# A nanobody interface with a bacterial HTH cro/C1-type domain-containing protein

Target sequence: MNMCNPPHPGEFITEIYLEPNGISGRHLAEKLGVAPSTLSRVLRSTYRVSPEMALRLSVAAGRSPESWLAMQGVYDLQVARRHVDLGQVGKLVFS

Starting nanobody sequence: QVQLQESGGGLVQAGGSLRLSCTTSGFTSRWSVNSWFRQAPGEEREFVGAIGWSDGSTDYADSVKGRFTISRDNAKNTFYLQMNSLKTEDTAVYYCAKALFAPDPRRPLFYDYWGQGTQVTVSS

This is the structural model for those sequences.
Amino acid sequence: MNMCNPPHPGEFITEIYLEPNGISGRHLAEKLGVAPSTLSRVLRSTYRVSPEMALRLSVAAGRSPESWLAMQGVYDLQVARRHVDLGQVGKLVFS
Amino acid sequence: QVQLQESGGGLVQAGGSLRLSCTTSGFTSRWSVNSWFRQAPGEEREFVGAIGWSDGSTDYADSVKGRFTISRDNAKNTFYLQMNSLKTEDTAVYYCAKALFAPDPRRPLFYDYWGQGTQVTVSS
């Protein structure tokens, strides 16, 4: 089983928590205890979810902090695969 | 609030078959994963299998491949575990679970919601 098209955490927050419940980004930022601009950058995918933000999200919205960080990591890896040239990468030889 | 309810557990002889159902309610995302786990007394919860809500893709533990099949009926908000060729080793409490996002569907920590469990007992 393979996760195609993993979400950026901001997309996930918007689609799962904000839109279905009529919750504004400003209201979520208030619950998270962060500046609205900080949250806005996460929601627009210009900031990564930090460990601190993952902890705050787990309290405010749910899911484990580990789940939030894994979502960010899977997204970042997908993006990196589109742009990183692995042709110059060699394997180490271990004795 | 998402809720999960298992049904279909019971006593069955080795070599027999049993079908479990899990009825879900509440929100589902296009990234959602539904799964079955099981737990025998004194053991950790063990992955059985998972199905992606959107694309229907499946993953199974090696111990059940070829014997167990997961299916779903999105219109009924229900997914199933068809268990064939049952062995005494399959005896456990079976739990259904749902994750709104699970990059590794085999790990319980990704699952947001769990059923209360249904006992499956396979006698020799």
């Amino acid at each position: 089983m393979n996760m195609c098209n993993p979400p950026h955490p901001g997309e996930f927050i918007t689609e799962i928590y904000l839109e279905p419940n009529g919750i504004s980004g400003r209201h979520l930022a208030e619950k998270l205890g962060v500046a609205p601009s900080t949250l806005s950058r996460v929601l627009r995918s210009t900031y990564r979810v930090s460990p601190e933000m993952a902890l705050r999200l787990s309290v405010a919205a749910g899911r484990s902090p580990e789940s939030w960080l894994a979502m960010q990591g899977v997204y970042d890896l997908q993006v990196a695969r589109r742009h990183v040239d692995l042709g110059q990468v060699g394997k180490l030889v271990f004795s | 609030q998402v809720q999960l309810q298992e049904s279909g557990g019971g006593l069955v002889q080795a070599g027999g078959s049993l079908r479990l159902s899990c009825t879900t309610s509440g929100f589902t995302s296009r990234w959602s994963v539904n799964s079955w786990f099981r737990q025998a007394p004194g053991e950790e919860r063990e992955f059985v299998g998972a199905i992606g809500w959107s694309d229907g893709s499946t993953d199974y533990a090696d111990s059940v491949k070829g014997r167990f099949t997961i299916s779903r009926d999105n219109a009924k908000n229900t997914f199933y575990l068809q268990m064939n060729s049952l062995k005494t080793e399959d005896t456990a409490v079976y739990y259904c679970a749902k994750a709104l996002f699970a990059p590794d569907p085999r790990r319980p920590l990704f699952y947001d919601y769990w059923g209360q469990g249904t006992q499956v007992t396979v006698s020799s």

The site on this helix-turn-helix (HTH) protein combined an N-terminal loop with neighbouring helices. Target Pro7, Phe12, Ile16 and Met71 formed a hydrophobic patch, met by binder Trp31 in CDR1 and Leu100 and Phe101 in CDR3. Nearby, target Glu11 and Glu15 paired with binder Arg30, and target Arg63 with binder Asp112. Numbering is sequential along each chain rather than by an antibody scheme.

Every structure and outcome here reflects a computational view of the interface, not a laboratory measurement. Each trial mutated the current lead, the best design so far, and was compared with it.

## CDR3 and CDR1 at the target helices

Trial 1, P105G+L109I+F110W, scored below the starting design. In CDR3, Trp110 kept the contacts with target Ser67 and Ala70 and added Glu66, while Gly105 and Ile109 made little or no contact. However, binder Phe101 lost its backbone hydrogen bond to target Arg63, and binder Pro103 left target Val74, suggesting a less well seated loop.

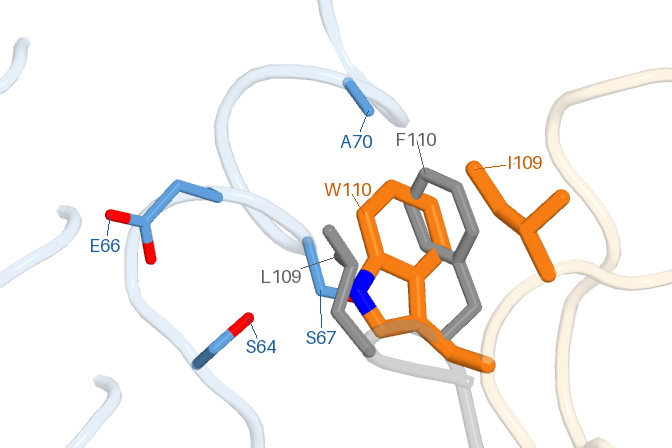
F110W and L109I near target Ser64, Glu66, Ser67 and Ala70, with old side chains gray, new ones orange and target residues blue. Dashes in these pictures mark polar contacts in a single prediction; the discussion ignores those that don't recur across predictions.

In trial 2, W31A was expected to reduce affinity greatly. The tryptophan had lain against target Pro7, Glu11, Phe12, Glu15 and Ile16 and hydrogen-bonded to the Asn5 backbone. With alanine, the binder could not be placed reliably, probably because a methyl group cannot cover the surface that an indole ring buries.

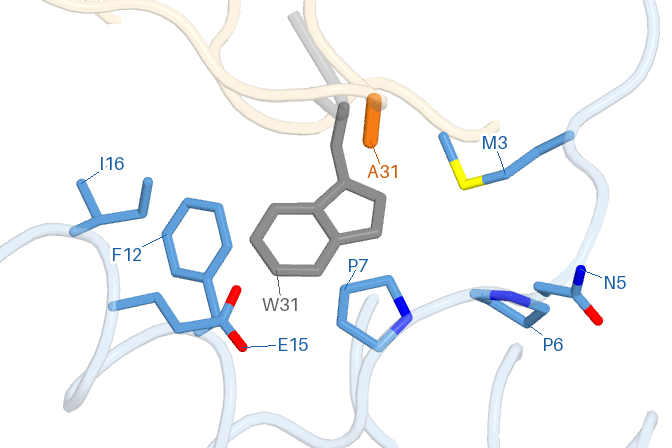
W31A beside target Asn5, Pro7, Phe12, Glu15 and Ile16.

L100G+F101R, in trial 3, was predicted to be roughly neutral and was not kept. Gly100 gave up the leucine's contact with target Phe12. In a shifted pose, Arg101 still met target Pro7 and Phe12 and took over the salt bridges to Glu11 and Glu15 from binder Arg30. Arginine combines a nonpolar stem with a charged tip, so gains may have balanced losses.

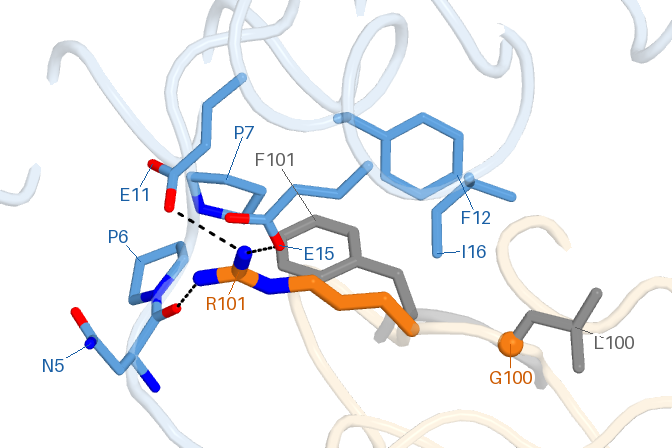
F101R and L100G near target Pro7, Glu11, Phe12 and Glu15, with the old binder laid onto the new pose.

## The target's N terminus and acidic patch

Trial 4 introduced P105I, which was expected to enhance affinity and became the current lead. The CDR3 proline had made no steady contact, and isoleucine only grazed target Met1. Elsewhere, binder Val33 gained target Met3 and binder Pro103 gained target Ala70. The benefit may have been indirect, as removing proline's ring can let a loop settle differently.

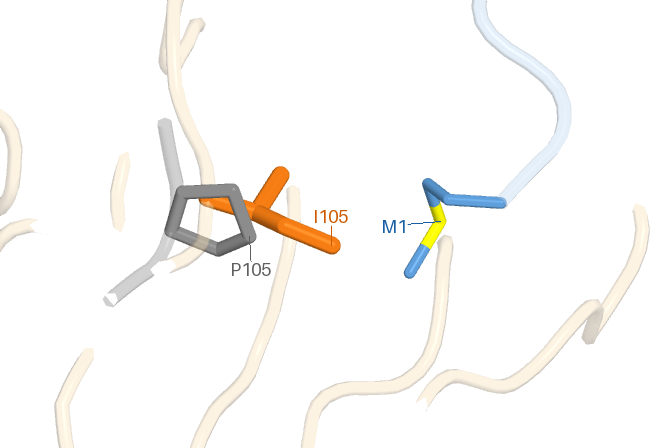
P105I beside target Met1.

R30H+I51E scored far below the current lead in trial 5. Binder His30 merely brushed target Glu15, whereas arginine had formed salt bridges with Glu11 and Glu15. Histidine is shorter and usually uncharged, which plausibly left those acids without a partner. Glu51 in CDR2 hardly reached target Met1, but its new charge may also have contributed.

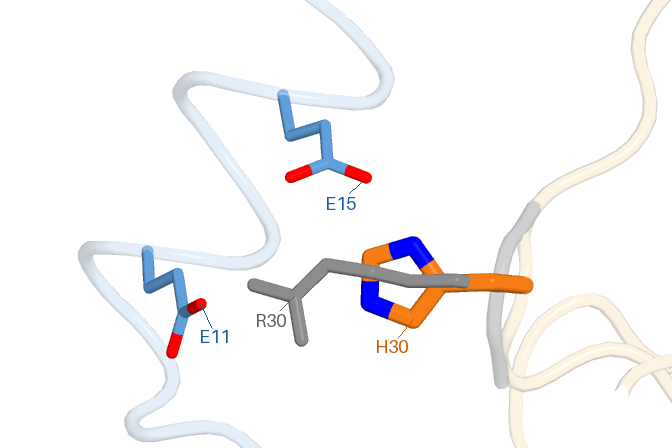
R30H opposite target Glu11 and Glu15.

## The hydrophobic patch and its surroundings

For trial 6, I51F+L100W, the prediction was essentially no change, and the current lead stayed. Binder Trp100 added target Ile16 to the existing Phe12 contact, and binder Phe51 skimmed target Met3. The extra aromatic surface apparently brought no net advantage.

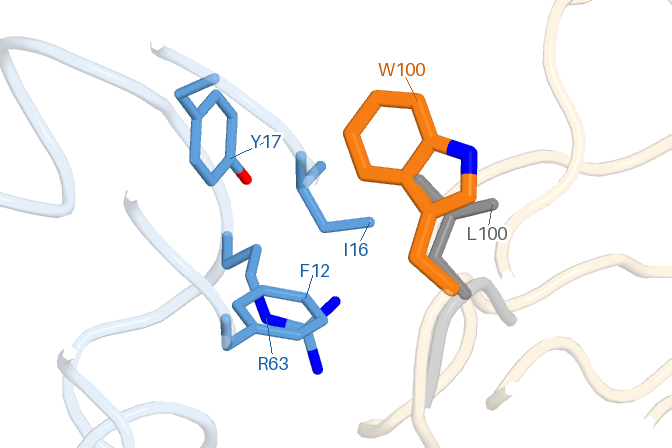
L100W among target Phe12, Ile16, Tyr17 and Arg63.

Trial 7 combined W31T+L100V+F101Y and was predicted to be strongly deleterious. The original side chains had all converged on target Phe12, and the variant had no dependable binding arrangement. Loss of the large ring at binder position 31 was the likeliest cause, given W31A, although this trial did not isolate it.

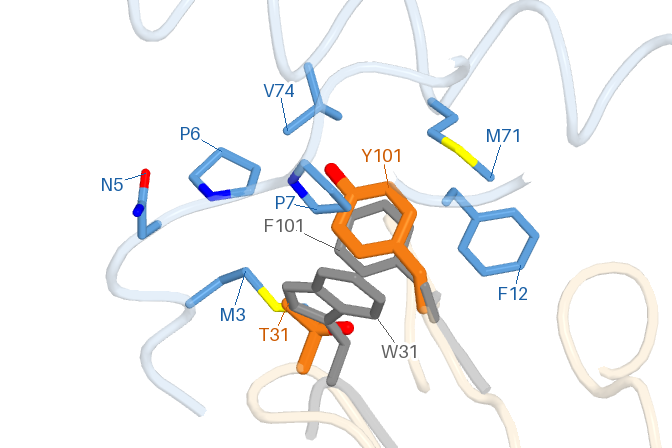
F101Y and W31T near target Pro7, Phe12 and Met71.

A large drop in affinity was expected from V33I+S57R+A102R in trial 8. Binder Val33 had rested on target Met3, while binder Ser57 and Ala102 had no steady partners. No convincing complex emerged, so the contacts could not show whether added bulk or positive charge was responsible.

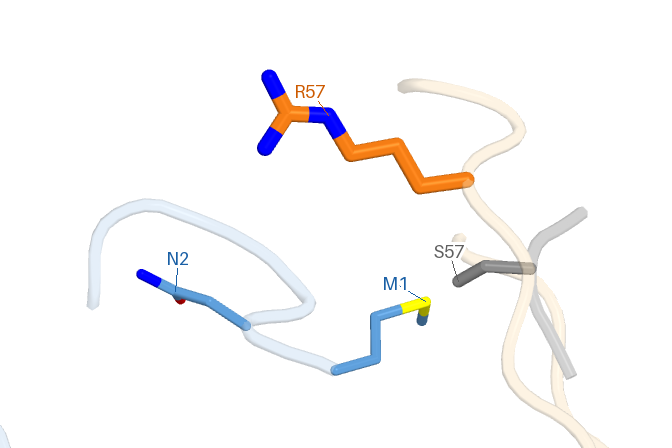
S57R near target Met1 and Asn2.

In trial 9, F101L alone scored below the current lead. Leucine preserved the contacts with target Pro7, Phe12 and Met71 and the backbone hydrogen bond to Arg63, but exchanged Pro6 for Met3. Binder Val33 meanwhile lost target Met3. A flat aromatic ring seemed to fit this proline-lined surface better than a branched aliphatic chain.

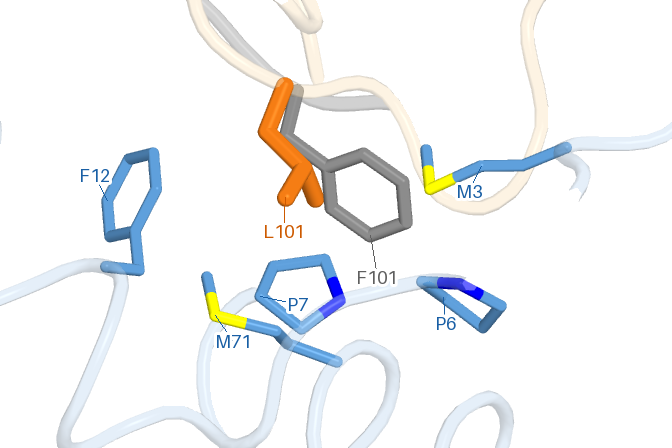
F101L among target Met3, Pro6, Pro7, Phe12 and Met71.

A102L+P103Y, trial 10, was predicted to be highly deleterious. Binder Pro103 had sat against target Ala70, and the variant could not be positioned with confidence. Larger side chains may have crowded the helix, or CDR3 may have needed this proline to hold its shape.

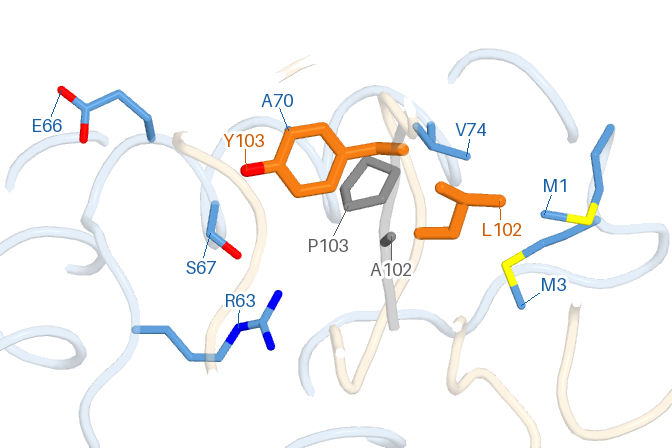
P103Y and A102L near target Ser67, Ala70 and Val74.

Trial 11, W31Y+F101Y+I105P, was expected to reduce affinity. Binder Tyr31 kept target Pro7 and Phe12 and gained Met3, but lost Glu11, Glu15 and Ile16. Binder Tyr101 retained most of the phenylalanine's contacts. The restored Pro105 leaned on target Met1, yet the contacts gained by binder Val33 and Pro103 in trial 4 vanished. Both CDR1 and CDR3 could therefore have contributed.

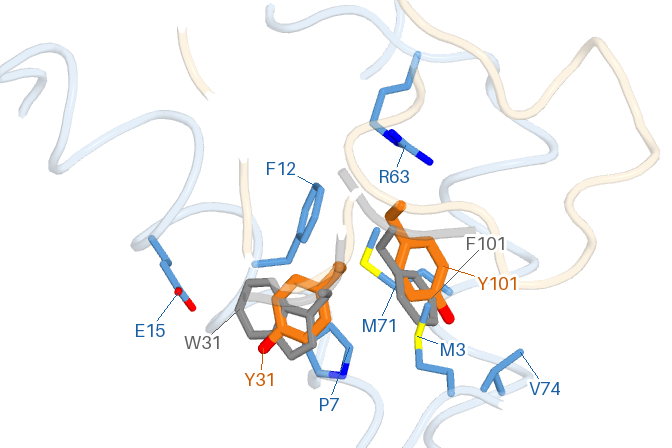
F101Y and W31Y near target Met3, Pro7, Phe12 and Met71.

With V33T+S57T+F101Y, trial 12 scored above the current lead and replaced it. Binder Tyr101 held all the phenylalanine's contacts and extended to target Cys4. In CDR2, Thr57 and Asp59 engaged target Met3 and Met1, respectively, while binder Thr33 touched Met3 more lightly than valine had. Broader coverage of the target's N-terminal loop was a plausible explanation, though no single mutation could be credited.

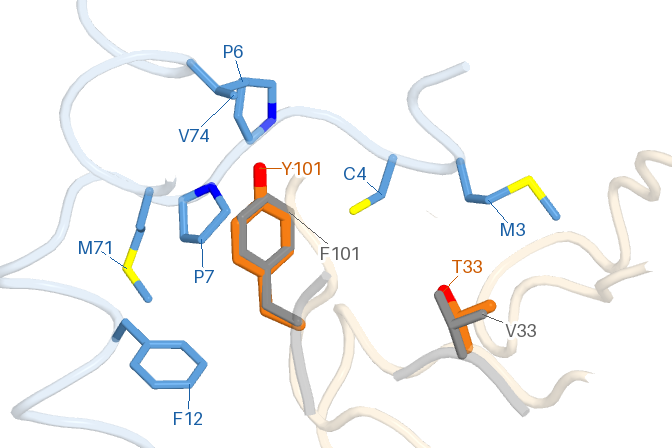
F101Y and V33T near target Met3, Cys4, Pro6, Pro7 and Phe12.

Trial 13 made W31Y on its own, and it was predicted to be deleterious. The tyrosine formed hydrogen bonds to target Glu11 and Glu15 but lost the tryptophan's packing against Glu11 and Ile16. New hydrogen bonds must compete with water, and here they apparently did not repay the smaller ring surface.

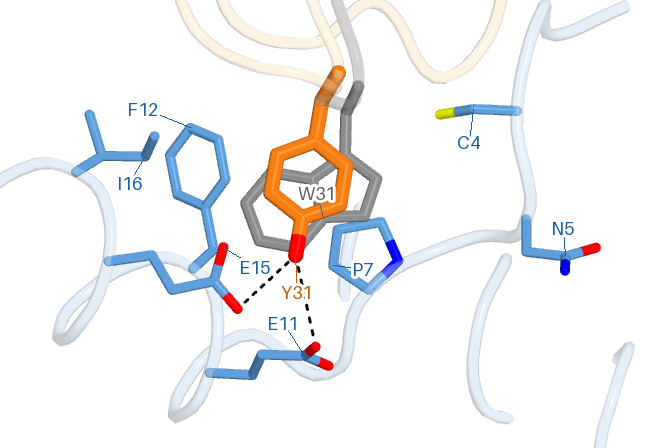
W31Y among target Pro7, Glu11, Phe12, Glu15 and Ile16.

In trial 14, G52E+Y101N was expected to reduce affinity sharply. Binder Asn101 kept the backbone hydrogen bond to target Arg63 but no longer reached Cys4 or Pro6. Binder Glu52, like the glycine, only grazed target Met3, which also lost its contact with binder Ile105. A small amide and a carboxylate probably made poor partners for these nonpolar surfaces.

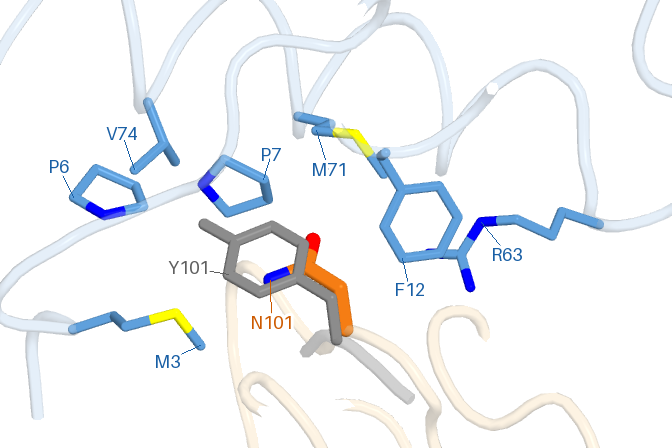
Y101N beside target Pro6, Pro7, Phe12, Arg63 and Met71.

W31Y+Y101F+I105S scored far below the current lead in trial 15. Binder Tyr31 again missed target Ile16, and neither it nor Phe101 retained target Cys4. Binder Ser105 abandoned target Met1 and Met3, against which the isoleucine had by then settled. These further hydrophobic losses may explain why the penalty exceeded that of W31Y alone.

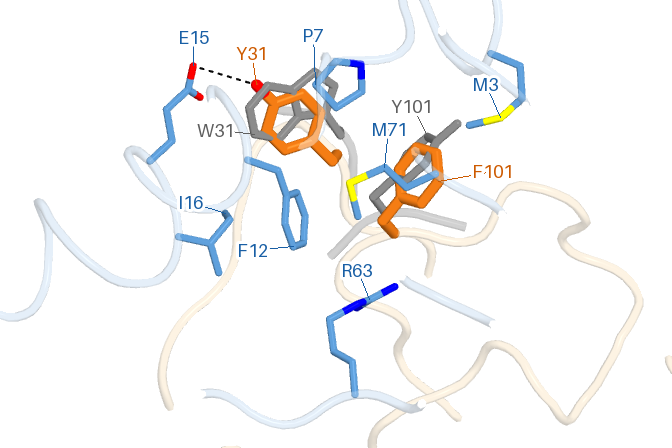
Y101F and W31Y near target Met3, Pro7, Phe12 and Glu15.

## The rim of the interface

S29G, in trial 16, was predicted to be about neutral and was not carried forward. Serine and glycine at this CDR1 position both made only glancing contact with target Ile16, so there was presumably little to lose. Binder Asp59 parted from target Met1 without evident cost.

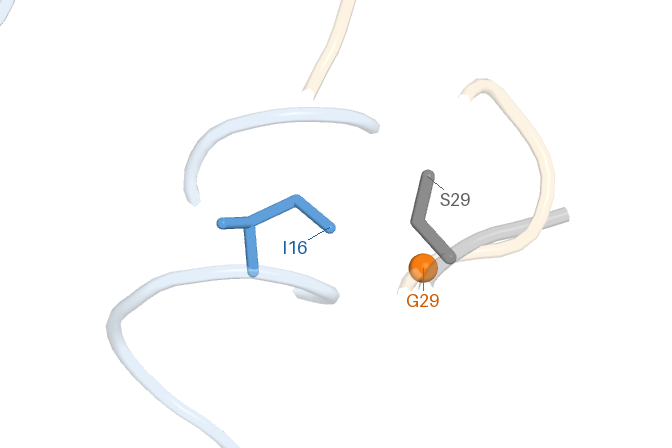
S29G beside target Ile16.

Trial 17, R30H+I51L+F110W, was expected to weaken binding substantially. Binder His30 again failed to replace the salt bridges to target Glu11 and Glu15. Binder Trp110 reached the same residues as phenylalanine, and Leu51 made no steady contact. The pose shifted, and binder Trp31 and Tyr101 lost target Cys4. The lost charge pairing was a likely cause, but R30H was never tested alone.

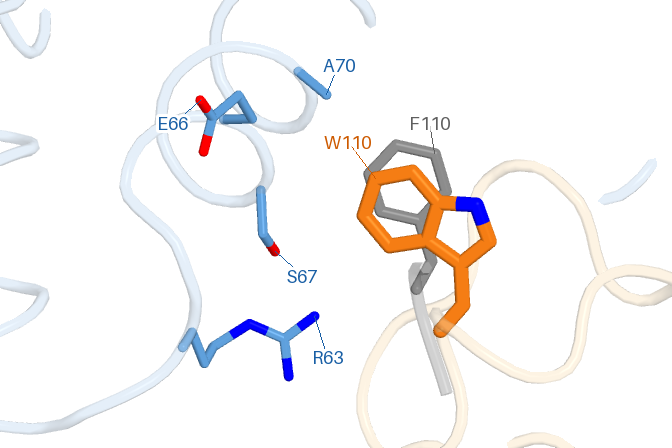
F110W near target Arg63, Glu66, Ser67 and Ala70.

Trial 18 paired G52S+D112F, which was predicted to be beneficial and became the current lead. Binder Phe112 traded the aspartate's salt bridge with target Arg63 for packing against Arg63, Ser64 and Ser67, while binder Ser52 made firmer contact with target Met3. An exposed salt bridge can be worth less than a ring lying along an arginine, though either mutation might have supplied the gain.

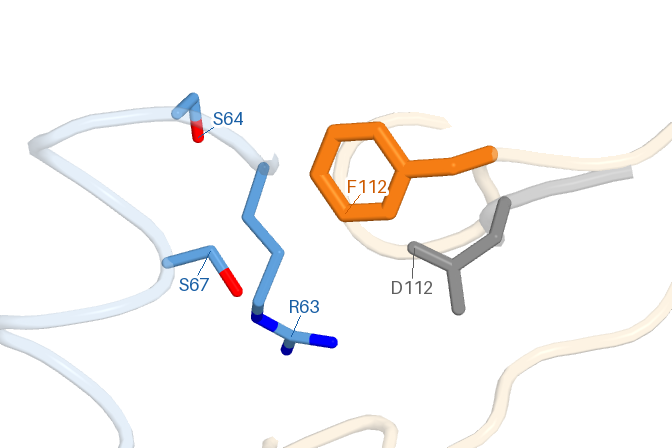
D112F beside target Arg63, Ser64 and Ser67.

## The interface as a whole

The best design came from trial 18 and carried V33T+G52S+S57T+F101Y+P105I+D112F. It scored far above the starting nanobody, with a confidently predicted interface.

Final sequence: QVQLQESGGGLVQAGGSLRLSCTTSGFTSRWSTNSWFRQAPGEEREFVGAISWSDGTTDYADSVKGRFTISRDNAKNTFYLQMNSLKTEDTAVYYCAKALYAPDIRRPLFYFYWGQGTQVTVSS

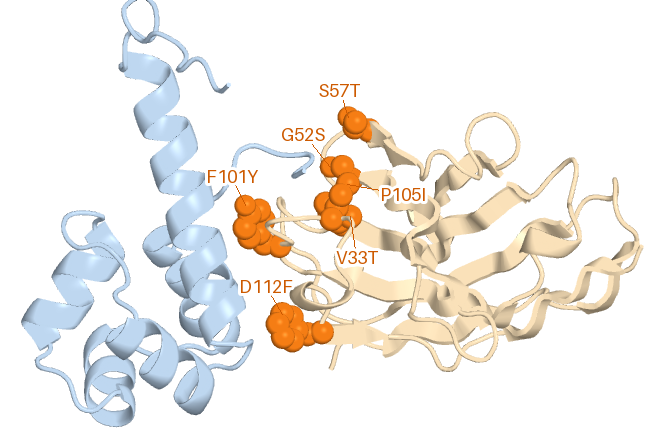
The final complex, with the target pale blue, the binder pale orange and side chains that differ from the start as orange spheres.

The predictions favored an aromatic centre over target Pro7 and Phe12: tryptophan at binder position 31, and tyrosine or phenylalanine at 101, with its backbone hydrogen-bonded to target Arg63. They also favored a positive partner for target Glu11 and Glu15, supplied by binder Arg30. Around this centre, the best design met the target's N-terminal methionines with hydrophobic Ile105 and compact Ser52 and Thr57, and covered the target's Arg63 to Ala70 stretch with Pro103, Phe110 and Phe112.

Binder positions 29 and 100 appeared tolerant. The predictions argued against shrinking Trp31 or placing leucine at 101. From combined mutations only, they also disfavored histidine at 30, asparagine at 101, new charges at 51, 52 or 57, and added bulk at 102, 103 or 110.